# Side-chain replacements in a minibinder against a copepod lipocalin

The target is the lipocalin/cytosolic fatty-acid binding domain-containing protein of Tigriopus californicus.

Target sequence: MIRTFKMQLTIALLSLTLAGTTAFVTKSLCPDYVGRWYQQSELGNHRPGIEKCVHTEYQAYPNGTLSVYNGAIGEDLEVQEICGLAFCPDEANPAQCQVLFPFNPIPGTYWVLDTDYENWAAVYSCTDVLGLVKAEFAWVLAREPVLSPELLATAFEAYTSRGIDITEFETTVHDDGCTYEKPDPTCADEL

Starting binder sequence: MRITLKVNEENAEKLIELFREHAPDKAKEYLIEIVEENEDSDVEFDVPKEDQEVFLDLMDFFQSL

Predicted complex (target, then binder):
Amino acid sequence: MIRTFKMQLTIALLSLTLAGTTAFVTKSLCPDYVGRWYQQSELGNHRPGIEKCVHTEYQAYPNGTLSVYNGAIGEDLEVQEICGLAFCPDEANPAQCQVLFPFNPIPGTYWVLDTDYENWAAVYSCTDVLGLVKAEFAWVLAREPVLSPELLATAFEAYTSRGIDITEFETTVHDDGCTYEKPDPTCADEL
Amino acid sequence: MRITLKVNEENAEKLIELFREHAPDKAKEYLIEIVEENEDSDVEFDVPKEDQEVFLDLMDFFQSL
Repeated sequence: MIRTFKMQLTIALLSLTLAGTTAFVTKSLCPDYVGRWYQQSELGNHRPGIEKCVHTEYQAYPNGTLSVYNGAIGEDLEVQEICGLAFCPDEANPAQCQVLFPFNPIPGTYWVLDTDYENWAAVYSCTDVLGLVKAEFAWVLAREPVLSPELLATAFEAYTSRGIDITEFETTVHDDGCTYEKPDPTCADEL
Repeated sequence: MRITLKVNEENAEKLIELFREHAPDKAKEYLIEIVEENEDSDVEFDVPKEDQEVFLDLMDFFQSL
């Protein structure tokens, strides 16, 4: 019943069957995807009390899982931080991952729809239950706090080429009041 | 998180039953109220952030689906 597997299976069966898995070079995200990302835009709400400067950092553990650091500036202008763990259980679909945080015992889906690794990433999460409920998350991430308009448009093509509506994405604020903390290297060790 | 509920005569009771059986108490009340207040086919909303306890319950519920 895991939401990630339902969505991964559906998309993989529909999108990749004609090309076959051997037509795409399977690549680990770890060496090229790790490091610092700055949120540019999001679909949906984030946790209450978050105001601006949303950023994340991924670091690889030796077993191939990733530590996840999420940071932001809250409405009270204080640093807000949380750590999680990411893993990509389907070797045939290495961009289809899951993220686990302390507040939730069930991993959330984390699908990298597309990325150039060096500038931007288009991330998406979708769960559909029997055609009755659809739950969506999405994040455009960048290696710098503010992505150029040209690269941002390219990142949004990852959504629109897949028929995902982008009209409700909200821009993330990055301004002079932002601080970007370096995560404790043990950030996710207790997970 | 952006939620879409397919609310119509055929589905409203199924949605309420889903929420009664599986949603945490505060999330349940919120979701059932949305279904009961809407007669249109689809309802879209972002998980509300005004109440942290309701927010966390809704996020947990939808991530567990």

All structures and outcomes described here are model predictions, and none has been checked by experiment.

## Round 1: Lys6Phe, Asp46Ile and Leu56Glu

With these replacements in strand 1, strand 2 and helix 3, predicted affinity falls sharply. In the starting binder, Lys6 packs against target Leu132 and pairs with its backbone, Asp46 lies near the like-charged target Glu170, and Leu56 makes no lasting contact. The variant cannot be placed reliably on the target, and no single replacement can be blamed. The starting design remains the current lead.

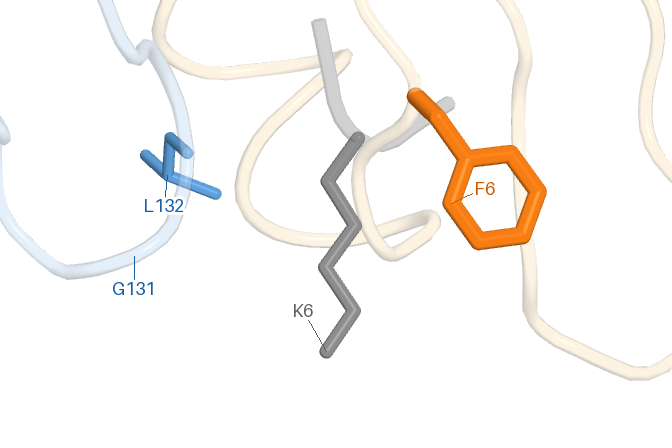
Lys6Phe overlaid on the earlier pose near target Gly131 and Leu132, with the old side chain gray, the new one orange and target residues blue. Throughout, dashed lines are the polar contacts of just the one model drawn; a bond that most other predictions lack is treated as absent in the text.

## Round 2: Asp46Ile, Leu56Glu and Phe62Val

This combination is predicted to boost binding. Ile46 removes the like-charge pairing with target Glu170 and rests against target Gly44 and Glu168. In helix 3, Glu56 grazes target Pro48, and position 62 moves from target Val133 to Ala135 as the binder shifts. Relief of repulsion plausibly contributes, although the individual effects cannot be separated. All three replacements are carried forward.

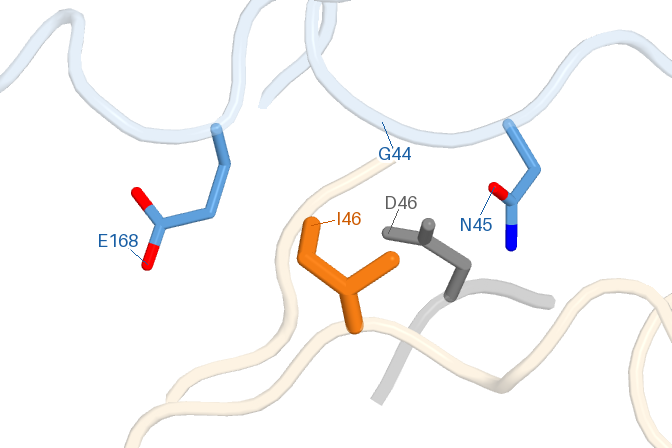
Asp46Ile beside target Gly44, Asn45 and Glu168.

## Round 3: Lys28Arg

Lys28Arg, in helix 2, ranks higher than the current lead. Neither side chain keeps in contact with the target, and elsewhere binder Ile3 loses its packing against target Ala135. The contacts do not explain the gain. Arg28 joins the current lead.

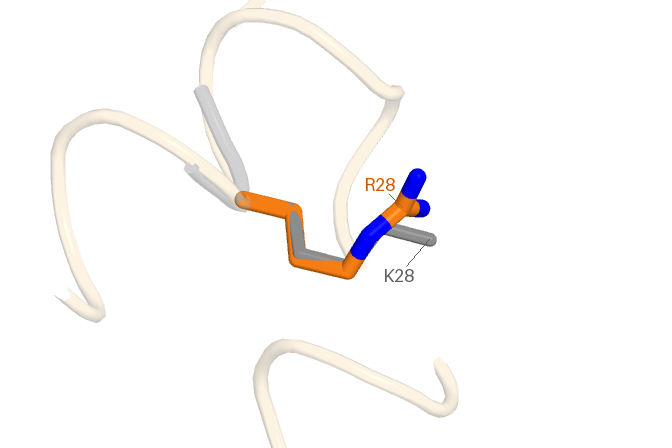
Lys28Arg with the old binder overlaid on the new pose and no target residue close enough to draw.

## Round 4: Leu15Ile

The predicted effect of Leu15Ile, in helix 1, is negative. Both isomers touch target Leu132. Binder Ile3 and Lys14 gain packing against target Ala135 and Leu132, respectively, while binder Val62 loses target Phe137. Isoleucine branches closer to the backbone, which may suit this helix and its packing less well. Leu15 stays.

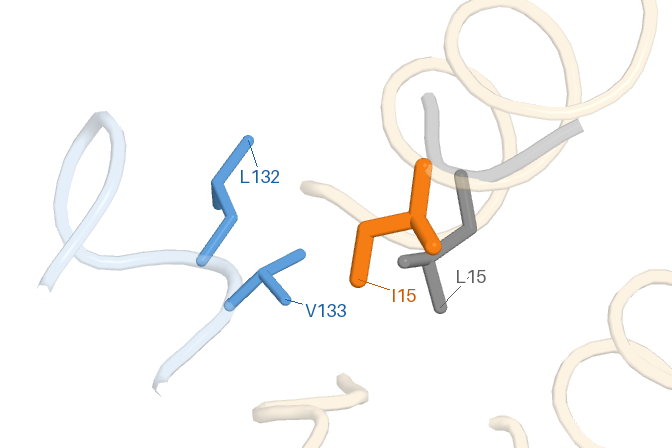
Leu15Ile beside target Leu132 and Val133.

## Round 5: Lys26Tyr

In helix 2, Lys26Tyr is predicted to diminish binding greatly. Neither residue engages the target steadily, yet the binder shifts. Salt bridges appear from binder Lys6 to target Asp128 and from binder Lys49 to target Glu170, while binder Phe19 loses target Val133. The effect seems indirect, with new ion pairs perhaps failing to offset disturbed hydrophobic packing. Lys26 is retained.

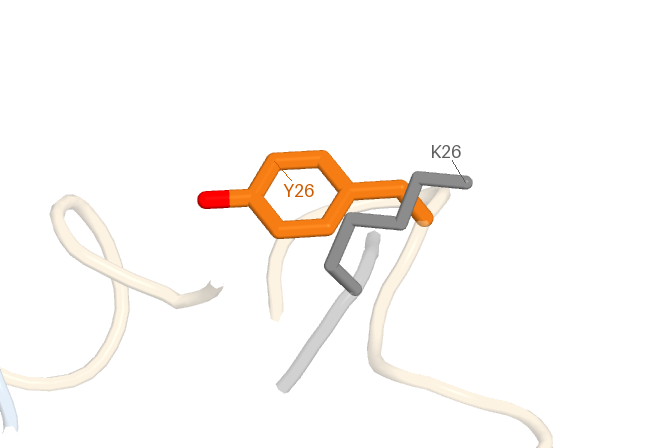
Lys26Tyr with the old binder overlaid on the new pose and no target residue within drawing range.

## Round 6: Ile46Tyr

Predicted affinity falls with Ile46Tyr in strand 2. Tyrosine keeps the contacts with target Gly44 and Glu168 and also reaches Leu43, but binder Arg2 loses its salt bridge to target Glu168. The larger ring may disturb this neighboring ion pair at a cost greater than the added packing repays. The current lead keeps Ile46.

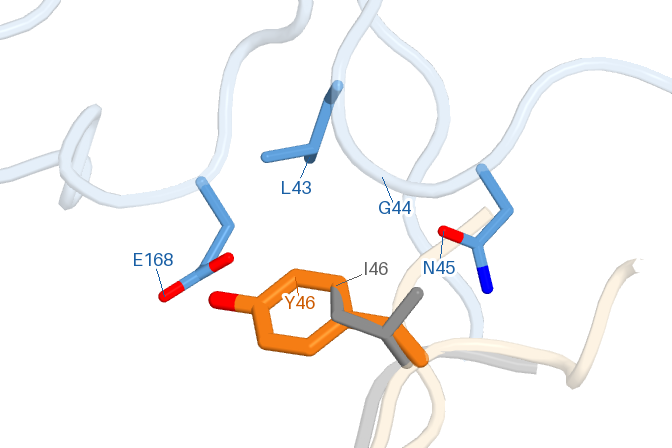
Ile46Tyr among target Leu43, Gly44, Asn45 and Glu168.

## Round 7: Lys14Met

Lys14Met, in helix 1, is predicted to be very harmful. Lysine only brushes target Leu132, and the methionine variant has no dependable binding arrangement. So slight a contact does not account for so large a loss. The replacement is dropped.

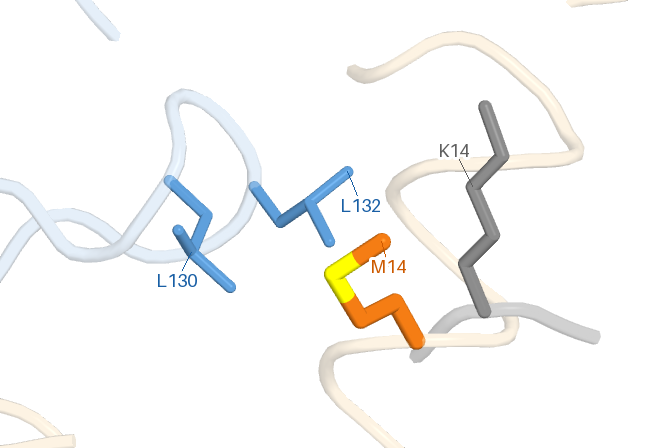
Lys14Met overlaid on the earlier pose near target Leu130 and Leu132.

## Round 8: Lys49Thr

The loop replacement Lys49Thr is predicted to be harmless, ranking about level with the current lead. Threonine preserves the packing against target Asn45 and adds Pro48, while the hydrogen bond from the binder's Val47 backbone to target Asn45 disappears. Gain and loss may roughly cancel. The replacement is not carried forward.

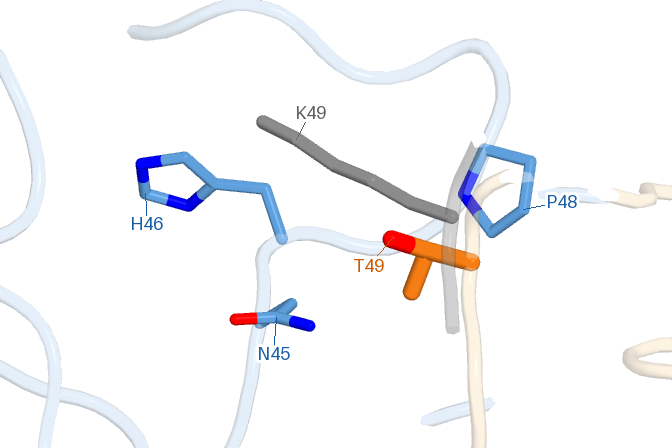
Lys49Thr beside target Asn45, His46 and Pro48.

## Round 9: Lys6Thr

With Lys6Thr in strand 1, the design ranks lower. Backbone pairing and packing with target Leu132 both persist, and threonine adds a hydrogen bond to the backbone of target Gly131. These contacts leave the decline unexplained, although lysine's length or charge may matter. Lys6 stays.

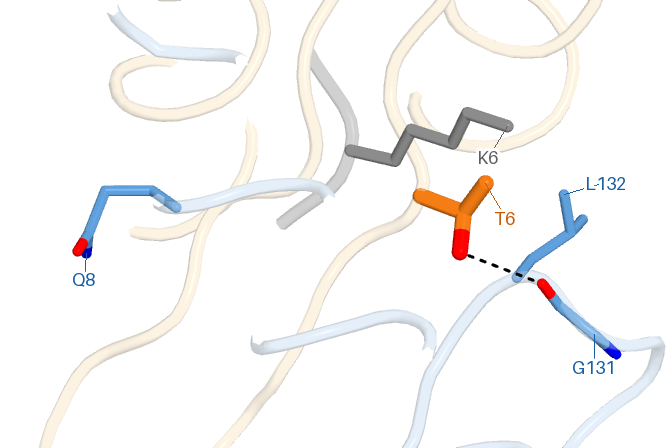
Lys6Thr near target Gln8, Gly131 and Leu132.

## Round 10: Leu5Tyr

Leu5Tyr, also in strand 1, has a strongly negative predicted effect. Leucine lies against target Val133, between binder Thr4 and Lys6, which both pair with the target backbone. The tyrosine variant cannot be positioned with confidence. A bulky ring with a polar hydroxyl probably fits poorly in this hydrophobic space. Leu5 is kept.

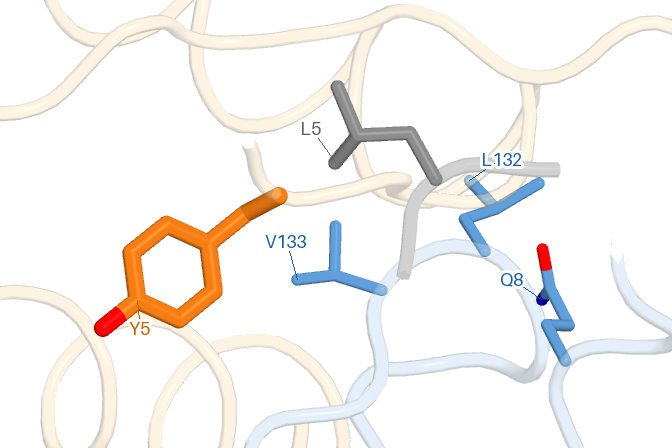
Leu5Tyr overlaid on the earlier pose near target Gln8, Leu132 and Val133.

## Round 11: Phe55Tyr

Predicted affinity falls steeply with Phe55Tyr in helix 3. Phenylalanine rests on the target loop at Arg47 and Pro48, whereas the variant's placement is uncertain. Tyrosine adds only a hydroxyl, which suggests that the ring tip has little room or no hydrogen-bond partner. Phe55 remains.

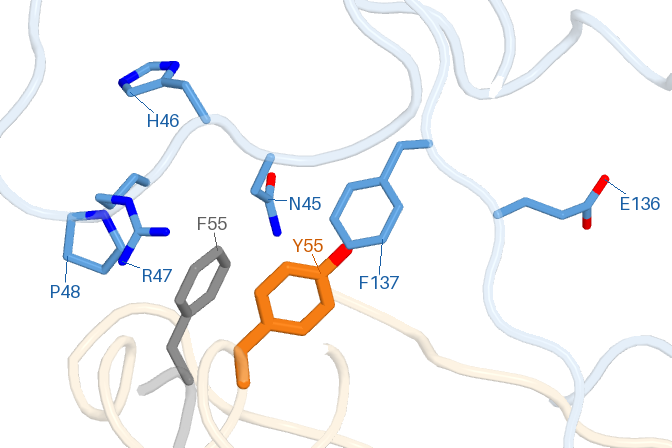
Phe55Tyr overlaid on the earlier pose among target residues including His46, Arg47, Pro48 and Phe137.

## Round 12: Ile46Arg

Ile46Arg is predicted to diminish binding. Arginine exchanges packing against target Gly44 and Glu168 for salt bridges with Asp165 and Glu168. The binder shifts and gains other polar contacts, but its Val47 loses the hydrogen bond to target Asn45. Although the charge complements this acidic patch, the ion pairs may not repay the cost of desolvating and ordering a long side chain. Ile46 stays.

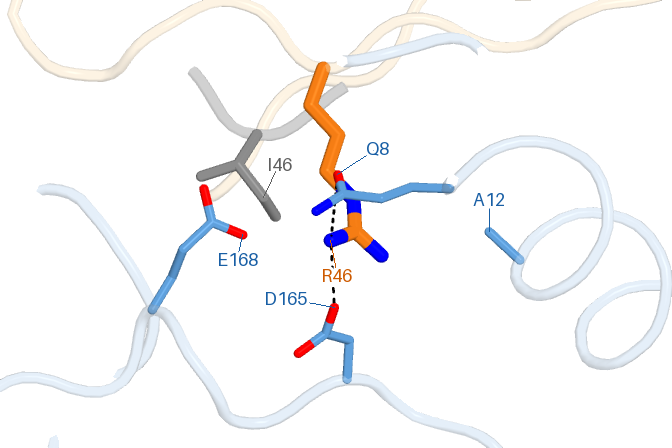
Ile46Arg near target Asp165 and Glu168, with the old binder overlaid on the new pose.

## Round 13: Ile46Gln

Ile46Gln ranks lower than the current lead. Glutamine retains packing against target Gly44 and Glu168 and adds hydrogen bonds to Glu168 and the Asn45 backbone. Taken with tyrosine and arginine, this suggests that the site prefers a compact nonpolar side chain to a longer, more polar one. The replacement is discarded.

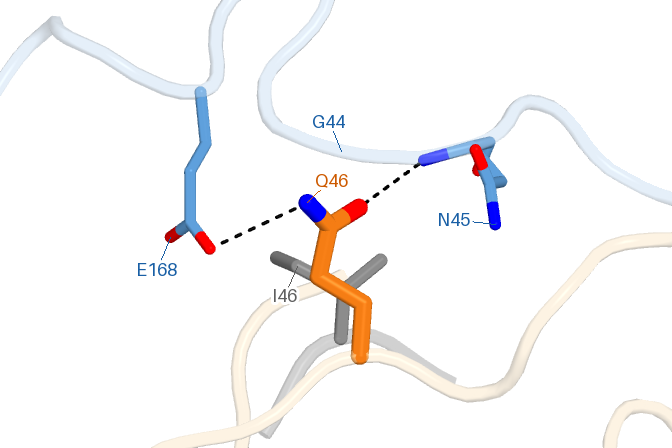
Ile46Gln beside target Gly44, Asn45 and Glu168.

## Round 14: Lys6Phe, Leu15Ile and Arg20Lys

Together, these replacements are predicted to be harmful. Phe6 keeps the backbone pairing and packing with target Leu132 and extends to Val133 and Lys134. In helix 1, Ile15 still touches target Leu132, and position 20 makes no lasting contact before or after. Leu15Ile is unfavorable alone and could account for the decline, leaving the roles of the others unresolved. None is adopted.

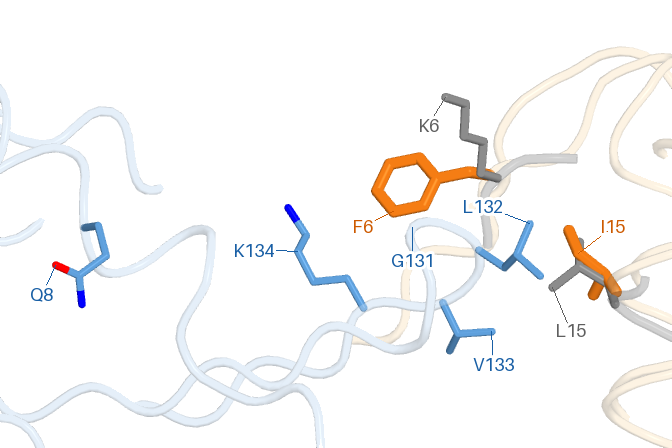
Lys6Phe and Leu15Ile near target Gly131, Leu132, Val133 and Lys134.

## Round 15: Glu44Tyr

The predicted effect of Glu44Tyr, in strand 2, is strongly negative. Glutamate sits close to the like-charged target Glu136, Asp165 and Glu168, so a neutral residue might be expected to help. Instead, the variant has no reliable binding arrangement, which the original contacts do not explain. Glu44 is retained.

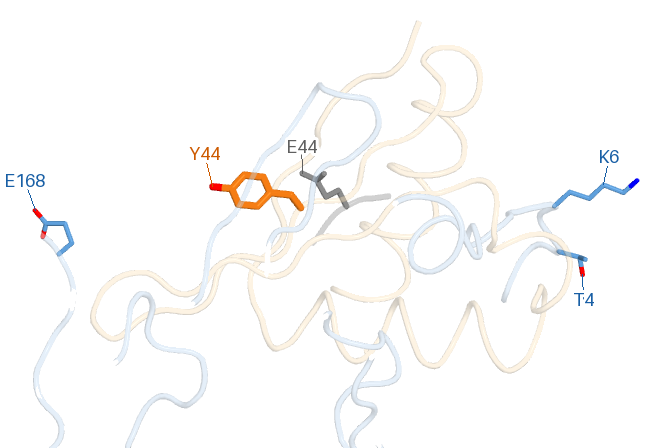
Glu44Tyr with target Thr4, Lys6 and Glu168.

## Round 16: Lys6Phe, Leu15Ile and Met59Ile

This set ranks far lower than the current lead. Beforehand, binder Lys6 and Leu15 touch target Leu132, and Met59 in helix 3 meets target Phe137. Afterward, the complex is too uncertain to assign contacts. Round 14 shares the first two replacements and fares less badly, hinting that branched isoleucine substitutes poorly for flexible methionine, although the variants also differ at position 20. All three are dropped.

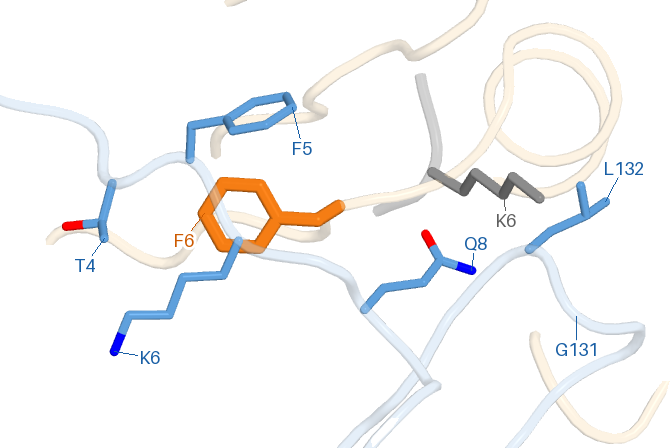
Lys6Phe overlaid on the earlier pose near target residues including Gln8, Gly131 and Leu132.

## Round 17: Glu44Trp

With Glu44Trp, predicted affinity falls sharply. Tryptophan removes the negative charge near target Glu136, Asp165 and Glu168, but no trustworthy placement emerges. Both aromatic replacements fare alike, so their bulk may be unsuitable, or glutamate may support the binder's own fold. Glu44 stays.

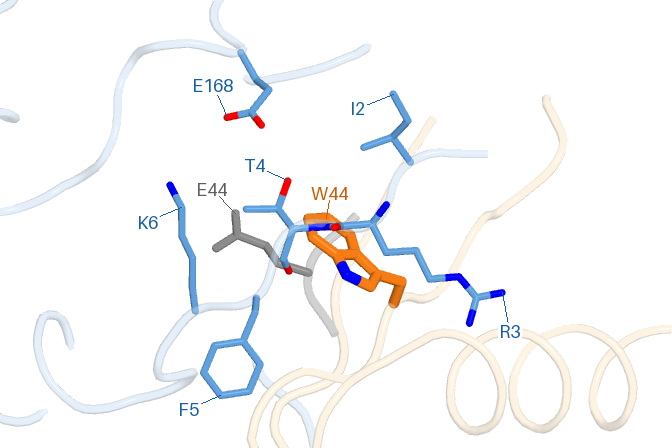
Glu44Trp overlaid on the earlier pose near target residues including Thr4, Lys6 and Glu168.

## The final design and what the target favors

The best design overall comes from round 3. It carries Lys28Arg, Asp46Ile, Leu56Glu and Phe62Val, ranks higher than the start and has a confidently predicted interface.

Final binder sequence: MRITLKVNEENAEKLIELFREHAPDKAREYLIEIVEENEDSDVEFIVPKEDQEVFEDLMDFVQSL

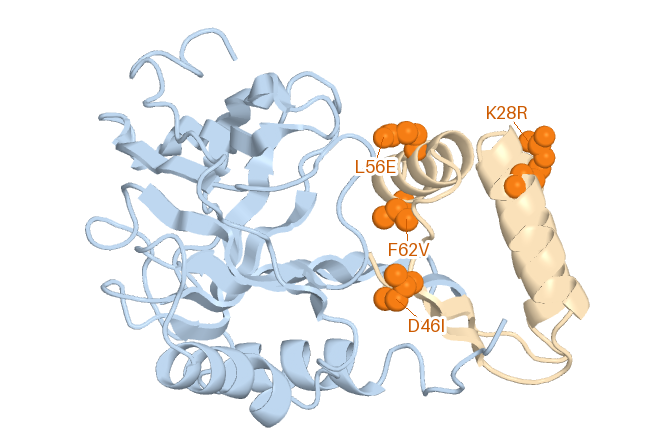
The final complex, with the target pale blue, the binder pale orange and side chains that differ from the start as orange spheres.

The predictions favor a binder whose first strand pairs with the target backbone, joining binder Arg2, Thr4 and Lys6 to target Glu136, Lys134 and Leu132. Hydrophobic side chains surround this pairing. Binder Leu5, Leu15 and Phe19 cover target Leu132 and Val133, while binder Met59 and Val62 meet target Phe137. Among the residues tried, leucine is preferred at positions 5 and 15, and lysine at position 6.

At the target's Arg47 and Pro48, the predictions favor phenylalanine at binder position 55, accompanied in the final model by a salt bridge from binder Glu56 to target Arg47. At the acidic patch, binder Arg2 supplies the complementary charge, while position 46 does best with nonpolar isoleucine.

The predictions argue against tyrosine at binder positions 5 and 55, large aromatics at 44, and longer polar residues at 46, even when these add hydrogen bonds or salt bridges. They also favor keeping binder Lys14, Lys26 and Arg28, so residues with little or no target contact should not be assumed free to change.